The target is a DUF6894 domain-containing protein from Methylobacteriaceae.

Target sequence: MPHYFFDVHDGVQILDDVGQPFPDIATAKVEAMRIAAGFVCRPSHADEGGAVVIAIRDAPDSVLATVRLGFVVEC

Starting nanobody, numbered sequentially along the chain: QVQLQESGGGLVQAGGSLRLSCAASGNILLILSMGWYRQAPGKEREFVAGIYASGSTEYADSVKGRFTISRDNAKNTVYLQMNSLKPEDTAVYYCAVTAYVSTPDRRSHLYWGQGTQVTVSS

This is the structural model for those sequences.
Amino acid sequence: MPHYFFDVHDGVQILDDVGQPFPDIATAKVEAMRIAAGFVCRPSHADEGGAVVIAIRDAPDSVLATVRLGFVVEC
Amino acid sequence: QVQLQESGGGLVQAGGSLRLSCAASGNILLILSMGWYRQAPGKEREFVAGIYASGSTEYADSVKGRFTISRDNAKNTVYLQMNSLKPEDTAVYYCAVTAYVSTPDRRSHLYWGQGTQVTVSS
Repeated sequence: MPHYFFDVHDGVQILDDVGQPFPDIATAKVEAMRIAAGFVCRPSHADEGGAVVIAIRDAPDSVLATVRLGFVVEC
Repeated sequence: QVQLQESGGGLVQAGGSLRLSCAASGNILLILSMGWYRQAPGKEREFVAGIYASGSTEYADSVKGRFTISRDNAKNTVYLQMNSLKPEDTAVYYCAVTAYVSTPDRRSHLYWGQGTQVTVSS
């Protein structure tokens, strides 16, 4: 199966050097959505809005897609 | 630093069952994947099962239908339910965790457990 790499951008960049196997880009996009959701649900985001971008790569300089997830807390 | 605590190995008769556990702790931002590899004496370490952030699972062909991987996200713990065990399943089983960690290098990391012995007698 192809390997996909999920870089995180949530104010700073975290690079994925390990990668994960998925059958296609559509499956990798679902994984990226879950990763993004995991980041926005961290306690550091509980009191305010936030945004996370996940870049999906199949090679060091090849971004296939990005997933952007944002939220706001309205009081 | 990330620590992996494995448990649940042991000696079992062929056809029996065991459940392995692996708890991850430390400076983890988010777990990307958790899984199990195994290594029999004189052989290379081989993939057994993996579970991803989405809940998607993957199994080696040799264990499909007999082993089930699951996770408890609240405890950062992965489980391997091993049913219908065969002598060929005898190996040291290693937990593997890929995670984003709170470290200066800003990279994902792969961590390995110490291994737990599974012995299946005929």

Nothing here is measured in a lab: every structure and every outcome is a computer prediction.

A candidate has proline in place of the binder's Leu29, glutamine in place of Tyr52 and glycine in place of Ser54. Would dropping it mean missing a better binder?

Prediction: No, drop it; expected binding declines sharply. In the starting design, Leu29 in CDR1 rests against target Phe39. In CDR2, Tyr52 lies across target Gln20, Pro21 and Phe22, while Ser54 hydrogen-bonds to target Glu31. The candidate has no reliable modelled pose, and no single swap can be blamed.

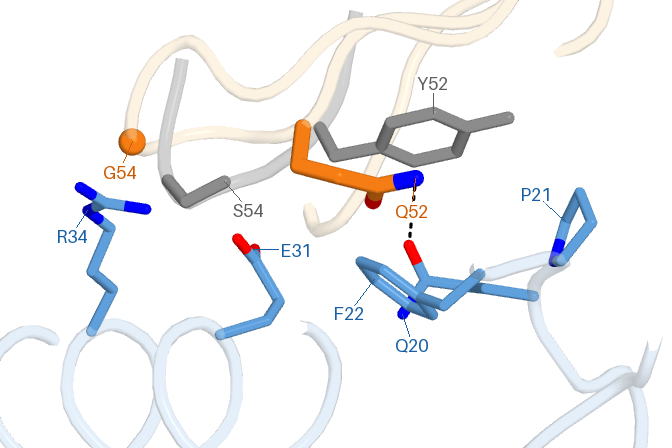
Glutamine in place of Tyr52 and glycine in place of Ser54, old side chains gray and new orange, with target Gln20, Pro21, Phe22, Glu31 and Arg34 in blue. Throughout, dashed lines are the polar contacts of just the one model drawn; only those that persist from model to model count as bonds in the text.

Do phenylalanine in place of Leu32, leucine in place of Glu58 and tyrosine in place of Arg107 make this nanobody a better binder?

Prediction: No, a much worse one. Originally, Leu32 in CDR1 touches target Ile35, Glu58 in CDR2 touches target Met1, and Arg107 in CDR3 meets target Leu15 and forms a salt bridge with Asp17. Tyrosine cannot supply that positive charge, which may contribute, but the new complex is too uncertain to interpret.

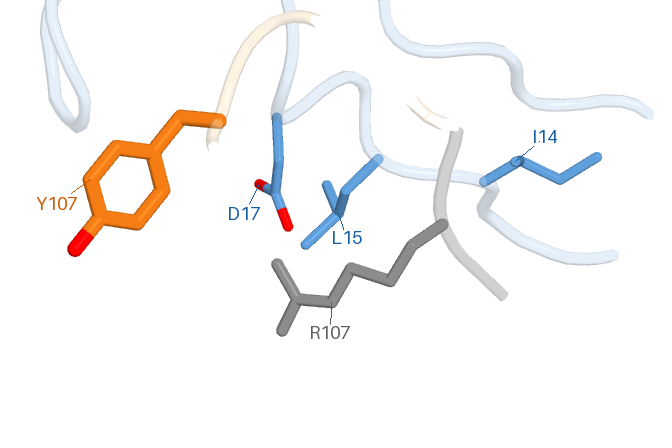
Tyrosine in place of Arg107, overlaid on the earlier pose, with target Ile14, Leu15 and Asp17.

What's the likely effect of glycine in place of the binder's Arg106?

Prediction: Likely a loss in binding. This CDR3 arginine lies against target Val12 and Ile14, and its backbone hydrogen-bonds to that of target Leu15. The candidate cannot be placed with confidence. Glycine's flexibility may unsettle the backbone pairing.

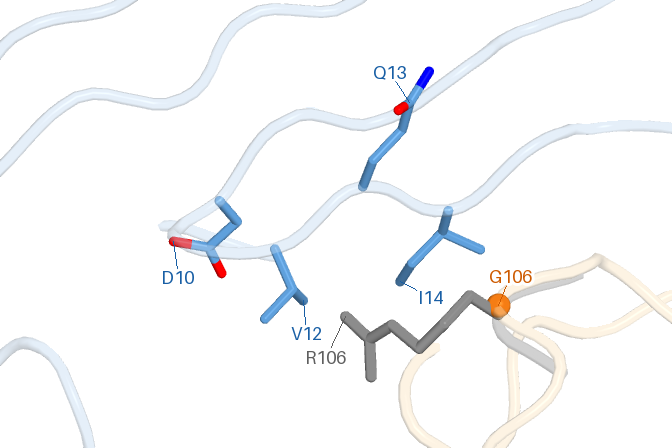
Glycine in place of Arg106, with target Asp10, Val12, Gln13 and Ile14.

Is a binder with tryptophan in place of Tyr52, lysine in place of Arg106 and alanine in place of Ser108 an improvement over the current lead?

Prediction: No, it's a step backward, so the starting design stays. Ser108 in CDR3 hydrogen-bonds to target Asp16 and the backbones of Leu15 and Asp17. Alanine lacks its hydroxyl, and tryptophan adds bulk in CDR2, but with three swaps and no dependable pose, the cause remains open.

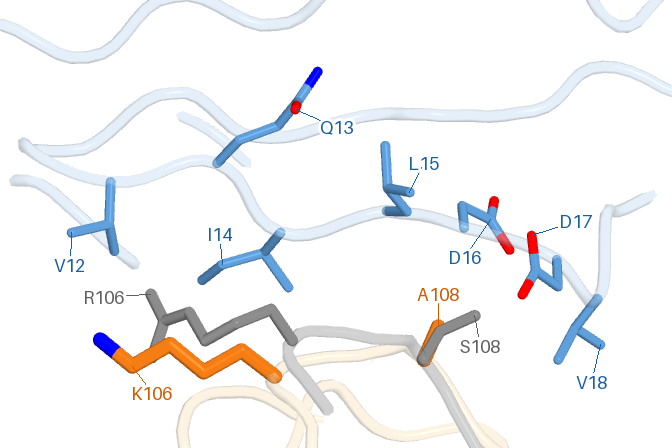
Alanine in place of Ser108 and lysine in place of Arg106, with target residues Val12 through Val18.

Would passing over lysine in place of Arg106, on its own, mean missing a better binder?

Prediction: No, it is expected to bind about the same, and the swap is not kept. Lysine loses the contacts with target Val12 and Ile14 but retains the backbone bond to Leu15. This suggests that the backbone pairing matters more than arginine's particular side chain.

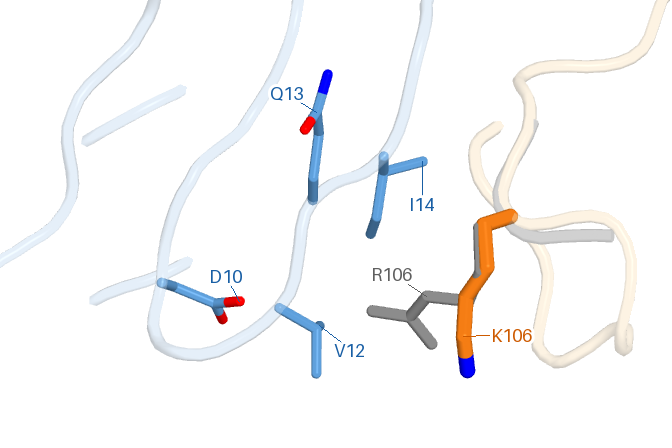
Lysine in place of Arg106, with target Asp10, Val12, Gln13 and Ile14.

Does leucine in place of Ser33 make this nanobody a better binder?

Prediction: No, it's essentially no different, and serine stays. This CDR1 position gives up a hydrogen bond to target Gln20, which leucine only grazes. Meanwhile, binder Tyr52 gains a hydrogen bond to the backbone of target Pro21 and a contact with Glu31, perhaps compensating.

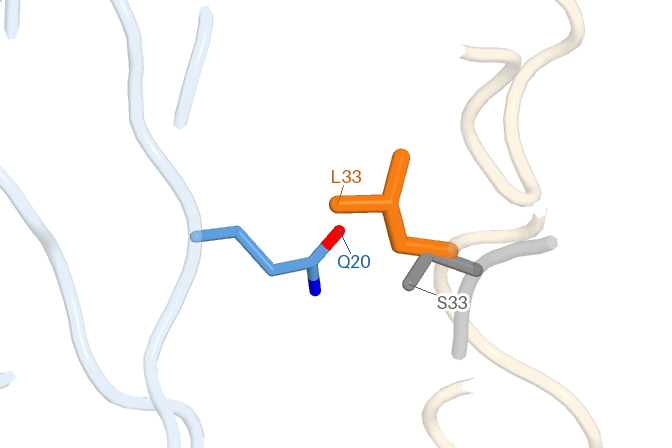
Leucine in place of Ser33, with target Gln20.

What's the likely effect of phenylalanine in place of the binder's Leu30?

Prediction: Likely a large gain in binding, and this candidate becomes the current lead. Both side chains reach from CDR1 to Ile35, Gly38 and Phe39 on a target helix, and binder Leu29 now loses its contact with Phe39. The unchanged partners alone don't explain the gain, though a broad ring may better fill the space over glycine, which has no side chain.

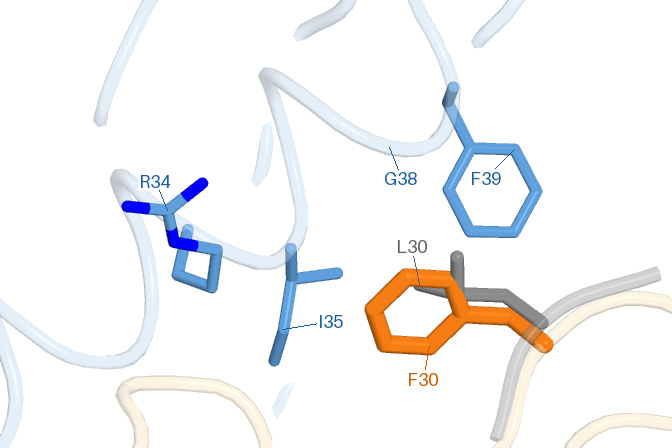
Phenylalanine in place of Leu30, with target Arg34, Ile35, Gly38 and Phe39.

Is a binder with leucine in place of Thr98, tyrosine in place of Arg106 and arginine in place of His109 an improvement over the current lead?

Prediction: Yes, an improvement, and all three CDR3 swaps are carried forward. Leu98 keeps threonine's contact with target Val18 and also reaches Gln20. Tyr106 forfeits the salt bridge to target Asp10 that arginine makes in the previous lead, but preserves the contacts with Val12, Ile14 and Leu15. Position 109 only brushes target Val18 either way.

Elsewhere, binder Leu32 gains contact with target Gln20, Tyr52 trades packing against target Pro21 for a bond to its backbone, and Ser108 and Leu110 lose interactions with target Val18. Added nonpolar surface may help, but the credit belongs to the set.

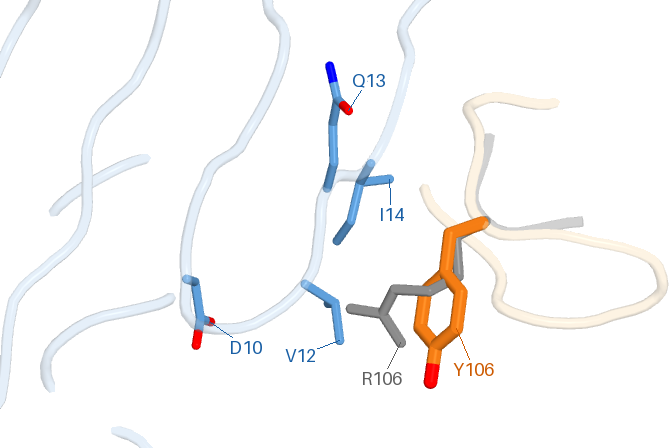
Tyrosine in place of Arg106, with target Asp10, Val12, Gln13 and Ile14.

Would dropping the candidate with leucine in place of Tyr100 mean missing a better binder?

Prediction: No, drop it; computed binding declines steeply. Tyr100 extends from CDR3 to target Val8, Ile14 and Phe39 and hydrogen-bonds to the backbone of Phe6. Leucine yields no trustworthy pose, and is probably too short to fill this nonpolar site between the strands and the helix.

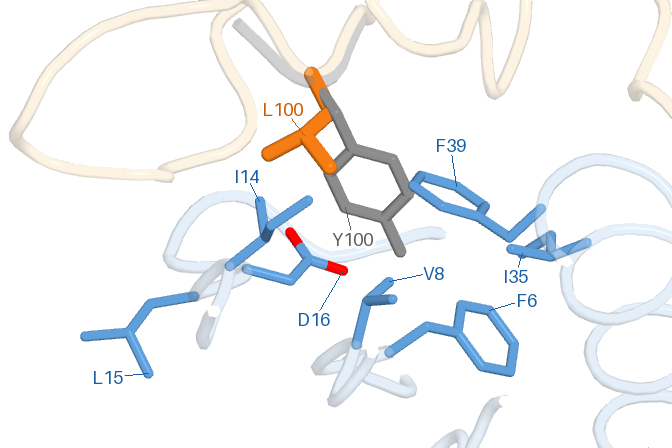
Leucine in place of Tyr100, overlaid on the earlier pose, with target residues including Phe6, Val8, Ile14 and Phe39.

Does phenylalanine in place of Tyr100 make the current lead a better binder?

Prediction: No, it's much the same, so tyrosine stays. The bond to target Phe6 disappears, but the ring still meets Val8, Ile14 and Phe39 and adds Asp16. Binder Ser108 also regains a bond to the backbone of target Val18. Taken with the leucine result, this points to the ring as the important feature and the hydroxyl as optional.

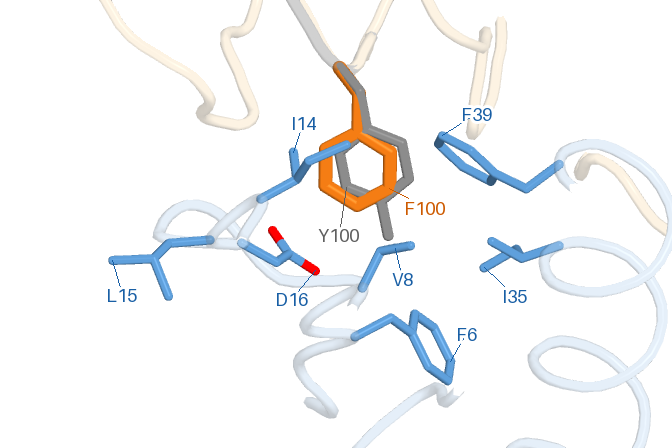
Phenylalanine in place of Tyr100, with target residues including Phe6, Val8, Ile14, Asp16 and Phe39.

What's the likely effect of leucine in place of the binder's Tyr52?

Prediction: Likely a large loss in binding. Leucine still touches target Phe22 and Glu31 but loses Gln20 and the hydrogen bond to Pro21's backbone. Binder Leu32 also parts from target Gln20, although Ser108 gains a bond to target Val18. This partly polar patch seems to suit tyrosine's reach and hydroxyl.

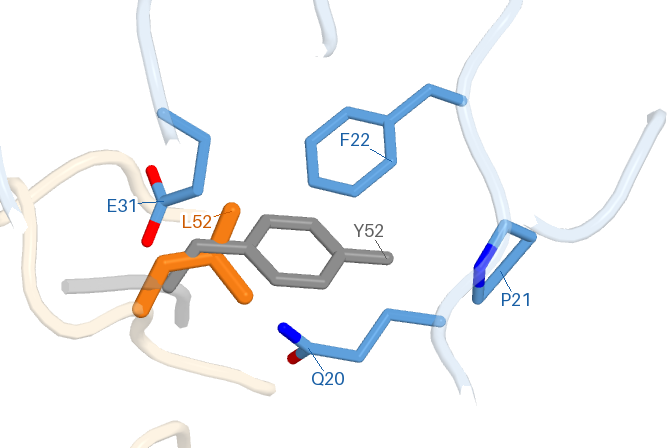
Leucine in place of Tyr52, with target Gln20, Pro21, Phe22 and Glu31.

Is leucine in place of Ser33 an improvement when made in the current lead?

Prediction: No, it's on par and is not adopted. Leucine replaces the hydrogen bond to target Gln20 with packing against that residue, while binder Leu32 shifts from target Gln20 to Ile35. The hydrogen bond again appears replaceable.

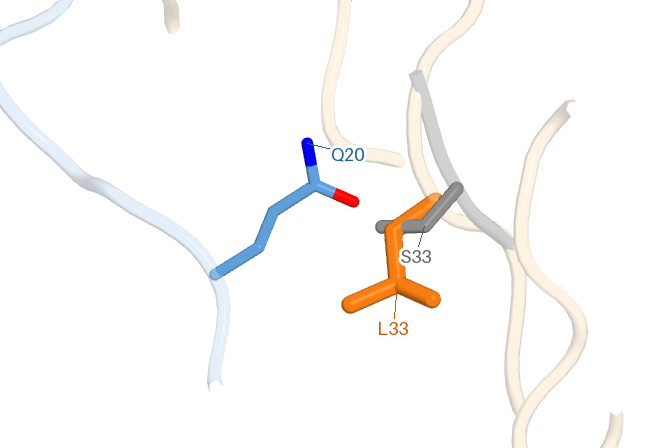
Leucine in place of Ser33, beside target Gln20.

Would leaving out the candidate with valine in place of Ser33 mean missing a better binder?

Prediction: No, leave it out; modelled binding falls sharply. Like leucine, valine lies against target Gln20 without the hydrogen bond, and binder Leu32 again shifts to target Ile35, so the contacts don't explain the difference. Valine branches right beside the backbone, which this position may tolerate poorly.

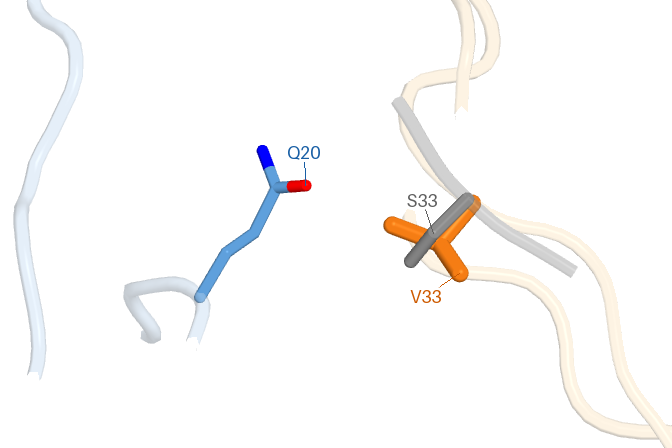
Valine in place of Ser33, with target Gln20.

Does tryptophan in place of Ala53 make the current lead a better binder?

Prediction: Yes, it does, and the swap joins the lead. Alanine in CDR2 offers only a backbone hydrogen bond to target Glu31. Tryptophan keeps it, bonds to the backbone of target Arg34, and spreads over Arg34, Ile35 and Gly38. Its indole plausibly suits this helix by combining a broad face with a hydrogen-bond donor. Binder Ser108 also recovers its bond to target Val18.

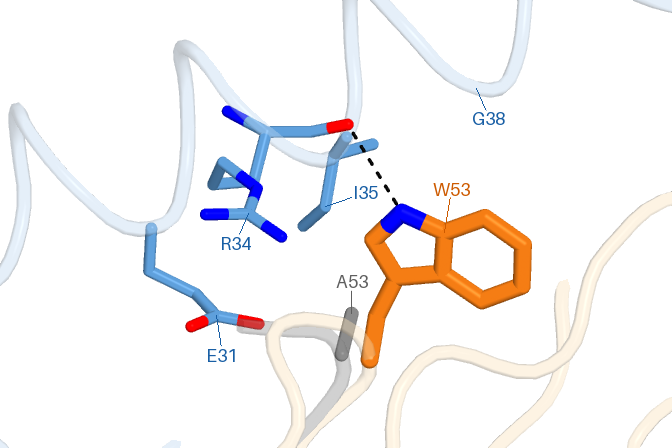
Tryptophan in place of Ala53, with target Glu31, Arg34, Ile35 and Gly38.

What's the likely effect of leucine in place of Phe30, serine in place of Leu32 and threonine in place of Ser33, all in the binder's CDR1?

Prediction: Likely a large loss in binding. Position 30 loses target Ile35, Ser32 only skims target Gln20, and Thr33 keeps serine's hydrogen bond. New contacts from binder Leu29 to target Ile14, Phe39 and Arg42 do not rescue the candidate. Undoing the favorable Phe30 swap probably costs something, and threonine branches as valine does, but the effects aren't separated here.

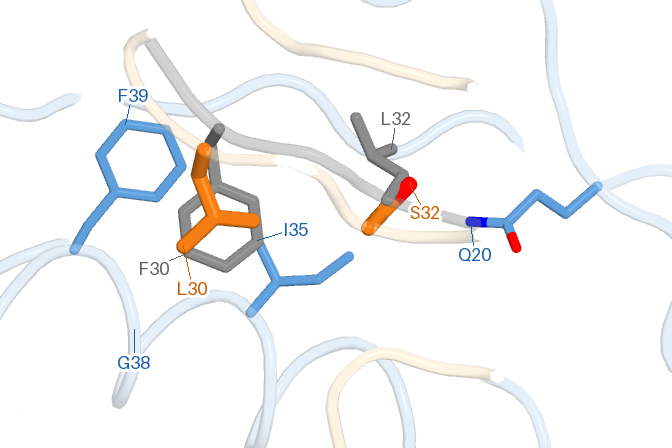
Leucine in place of Phe30 and serine in place of Leu32, with target Gln20, Ile35, Gly38 and Phe39.

Is a binder with asparagine in place of Ser54, leucine in place of Tyr100 and histidine in place of Tyr106 an improvement over the current lead?

Prediction: No, it's a long step backward, with no well-defined complex. The swaps alter residues that engage target Glu31 and Arg34, the site around Val8 and Phe39, and the stretch from Val12 to Leu15. Leucine at position 100 is very damaging alone and could suffice as an explanation, so the other two cannot be judged.

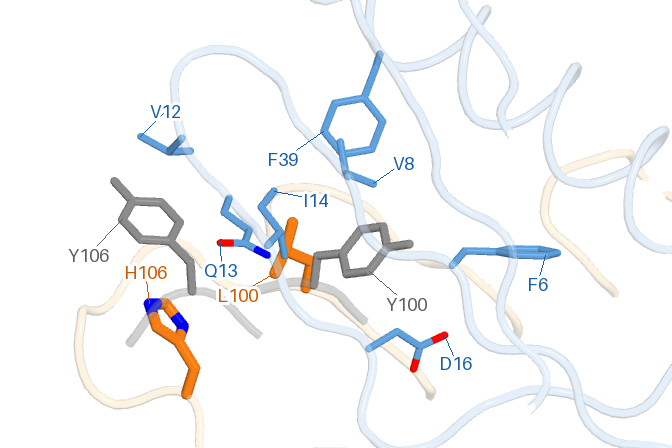
Leucine in place of Tyr100 and histidine in place of Tyr106, overlaid on the earlier pose, with target residues including Val8, Val12, Ile14 and Phe39.

A candidate has methionine in place of Leu98, alanine in place of Arg107 and isoleucine in place of Leu110. Would dropping it mean missing a better binder?

Prediction: No, drop it; expected binding declines greatly. In the lead's CDR3, Leu98 covers target Val18 and Gln20, Arg107 pairs with target Asp17, and Leu110 scarcely reaches target Val18. Removing the salt bridge is a plausible cause, but that swap is not isolated and the candidate's pose is uncertain.

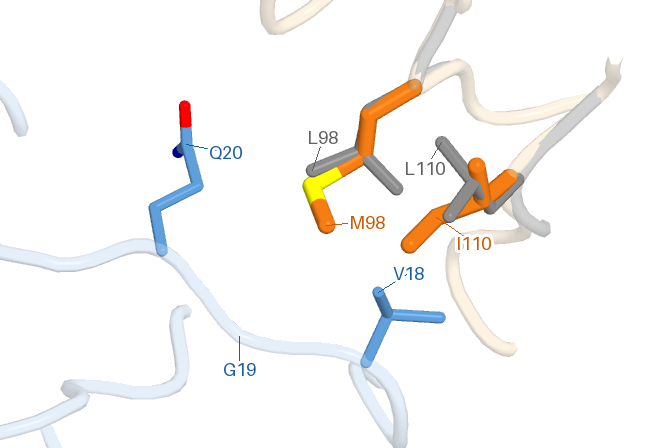
Methionine in place of Leu98 and isoleucine in place of Leu110, overlaid on the earlier pose, with target Val18, Gly19 and Gln20.

Does proline in place of Ser54 make the current lead a better binder?

Prediction: No, a far worse one. Serine bonds to target Glu31 through both backbone and side chain and rests on Arg34. Proline, with neither a backbone NH nor a hydroxyl, loses both bonds and only grazes Arg34. The disruption seems to spread: binder Ser33 loses its bond to target Gln20, and Tyr52 loses its links to target Pro21 and Glu31.

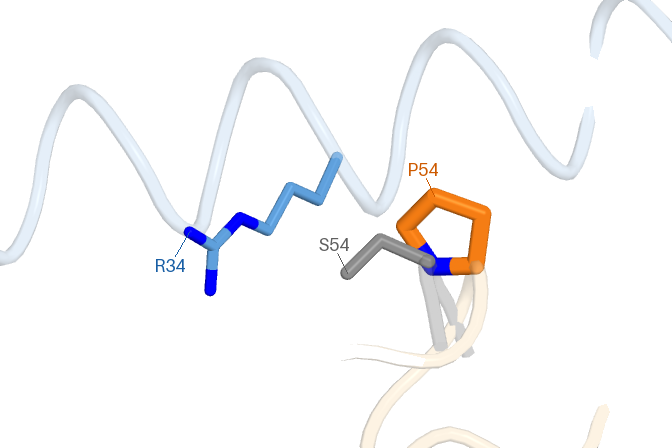
Proline in place of Ser54, with the old binder overlaid on the new pose beside target Arg34.

What's the likely effect of tryptophan in place of the binder's Leu32?

Prediction: Likely a large loss in binding. Leucine sits against target Gln20, whereas the tryptophan candidate has no convincing placement. The double ring may be too bulky for this part of CDR1, though there are no dependable contacts to confirm it.

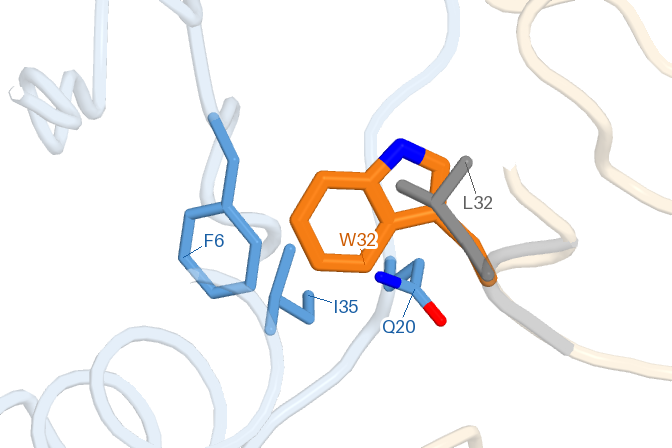
Tryptophan in place of Leu32, overlaid on the earlier pose, with target Phe6, Gln20 and Ile35.

The best design overall carries Phe30, Trp53, Leu98, Tyr106 and Arg109. Its interface is modelled with confidence, and it is predicted to bind far better than the starting nanobody.

Final sequence: QVQLQESGGGLVQAGGSLRLSCAASGNILFILSMGWYRQAPGKEREFVAGIYWSGSTEYADSVKGRFTISRDNAKNTVYLQMNSLKPEDTAVYYCAVLAYVSTPDYRSRLYWGQGTQVTVSS

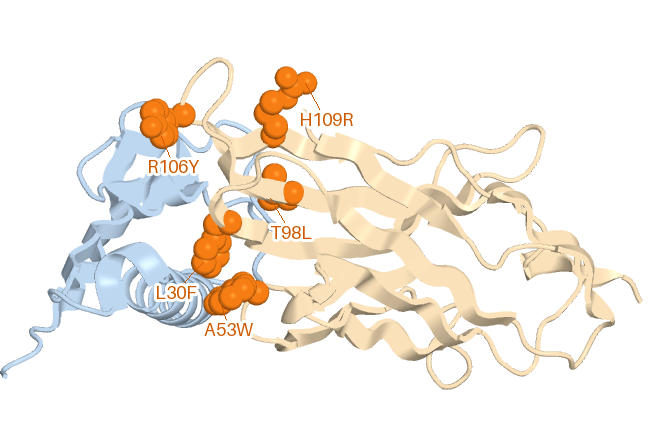
The whole final complex, with the target pale blue, the binder pale orange and side chains that differ from the start as orange spheres.

Against this target, the predictions favor well-placed aromatic rings. The binder's Phe30 and Trp53, each beneficial as a single swap, cover the target helix around Ile35 and Gly38. Binder position 100 takes tyrosine or phenylalanine against target Val8, Ile14 and Phe39, while position 52 favors tyrosine beside target Gln20 to Phe22. The binder's Leu98, Tyr106 and Arg109 are supported only as a group.

They also favor keeping the polar anchors: binder Ser54 bonded to target Glu31, and the backbones of positions 106 and 108 paired with target Leu15. The binder's Ser108 hydroxyl near target Asp16 and Arg107 charge near target Asp17 look worth preserving, though that evidence comes only from combined swaps.

On the binder, the predictions argue against leucine at 52 or 100, tryptophan at 32, proline at 54 and glycine at 106. Position 33 accepts serine or leucine, but valine is best avoided.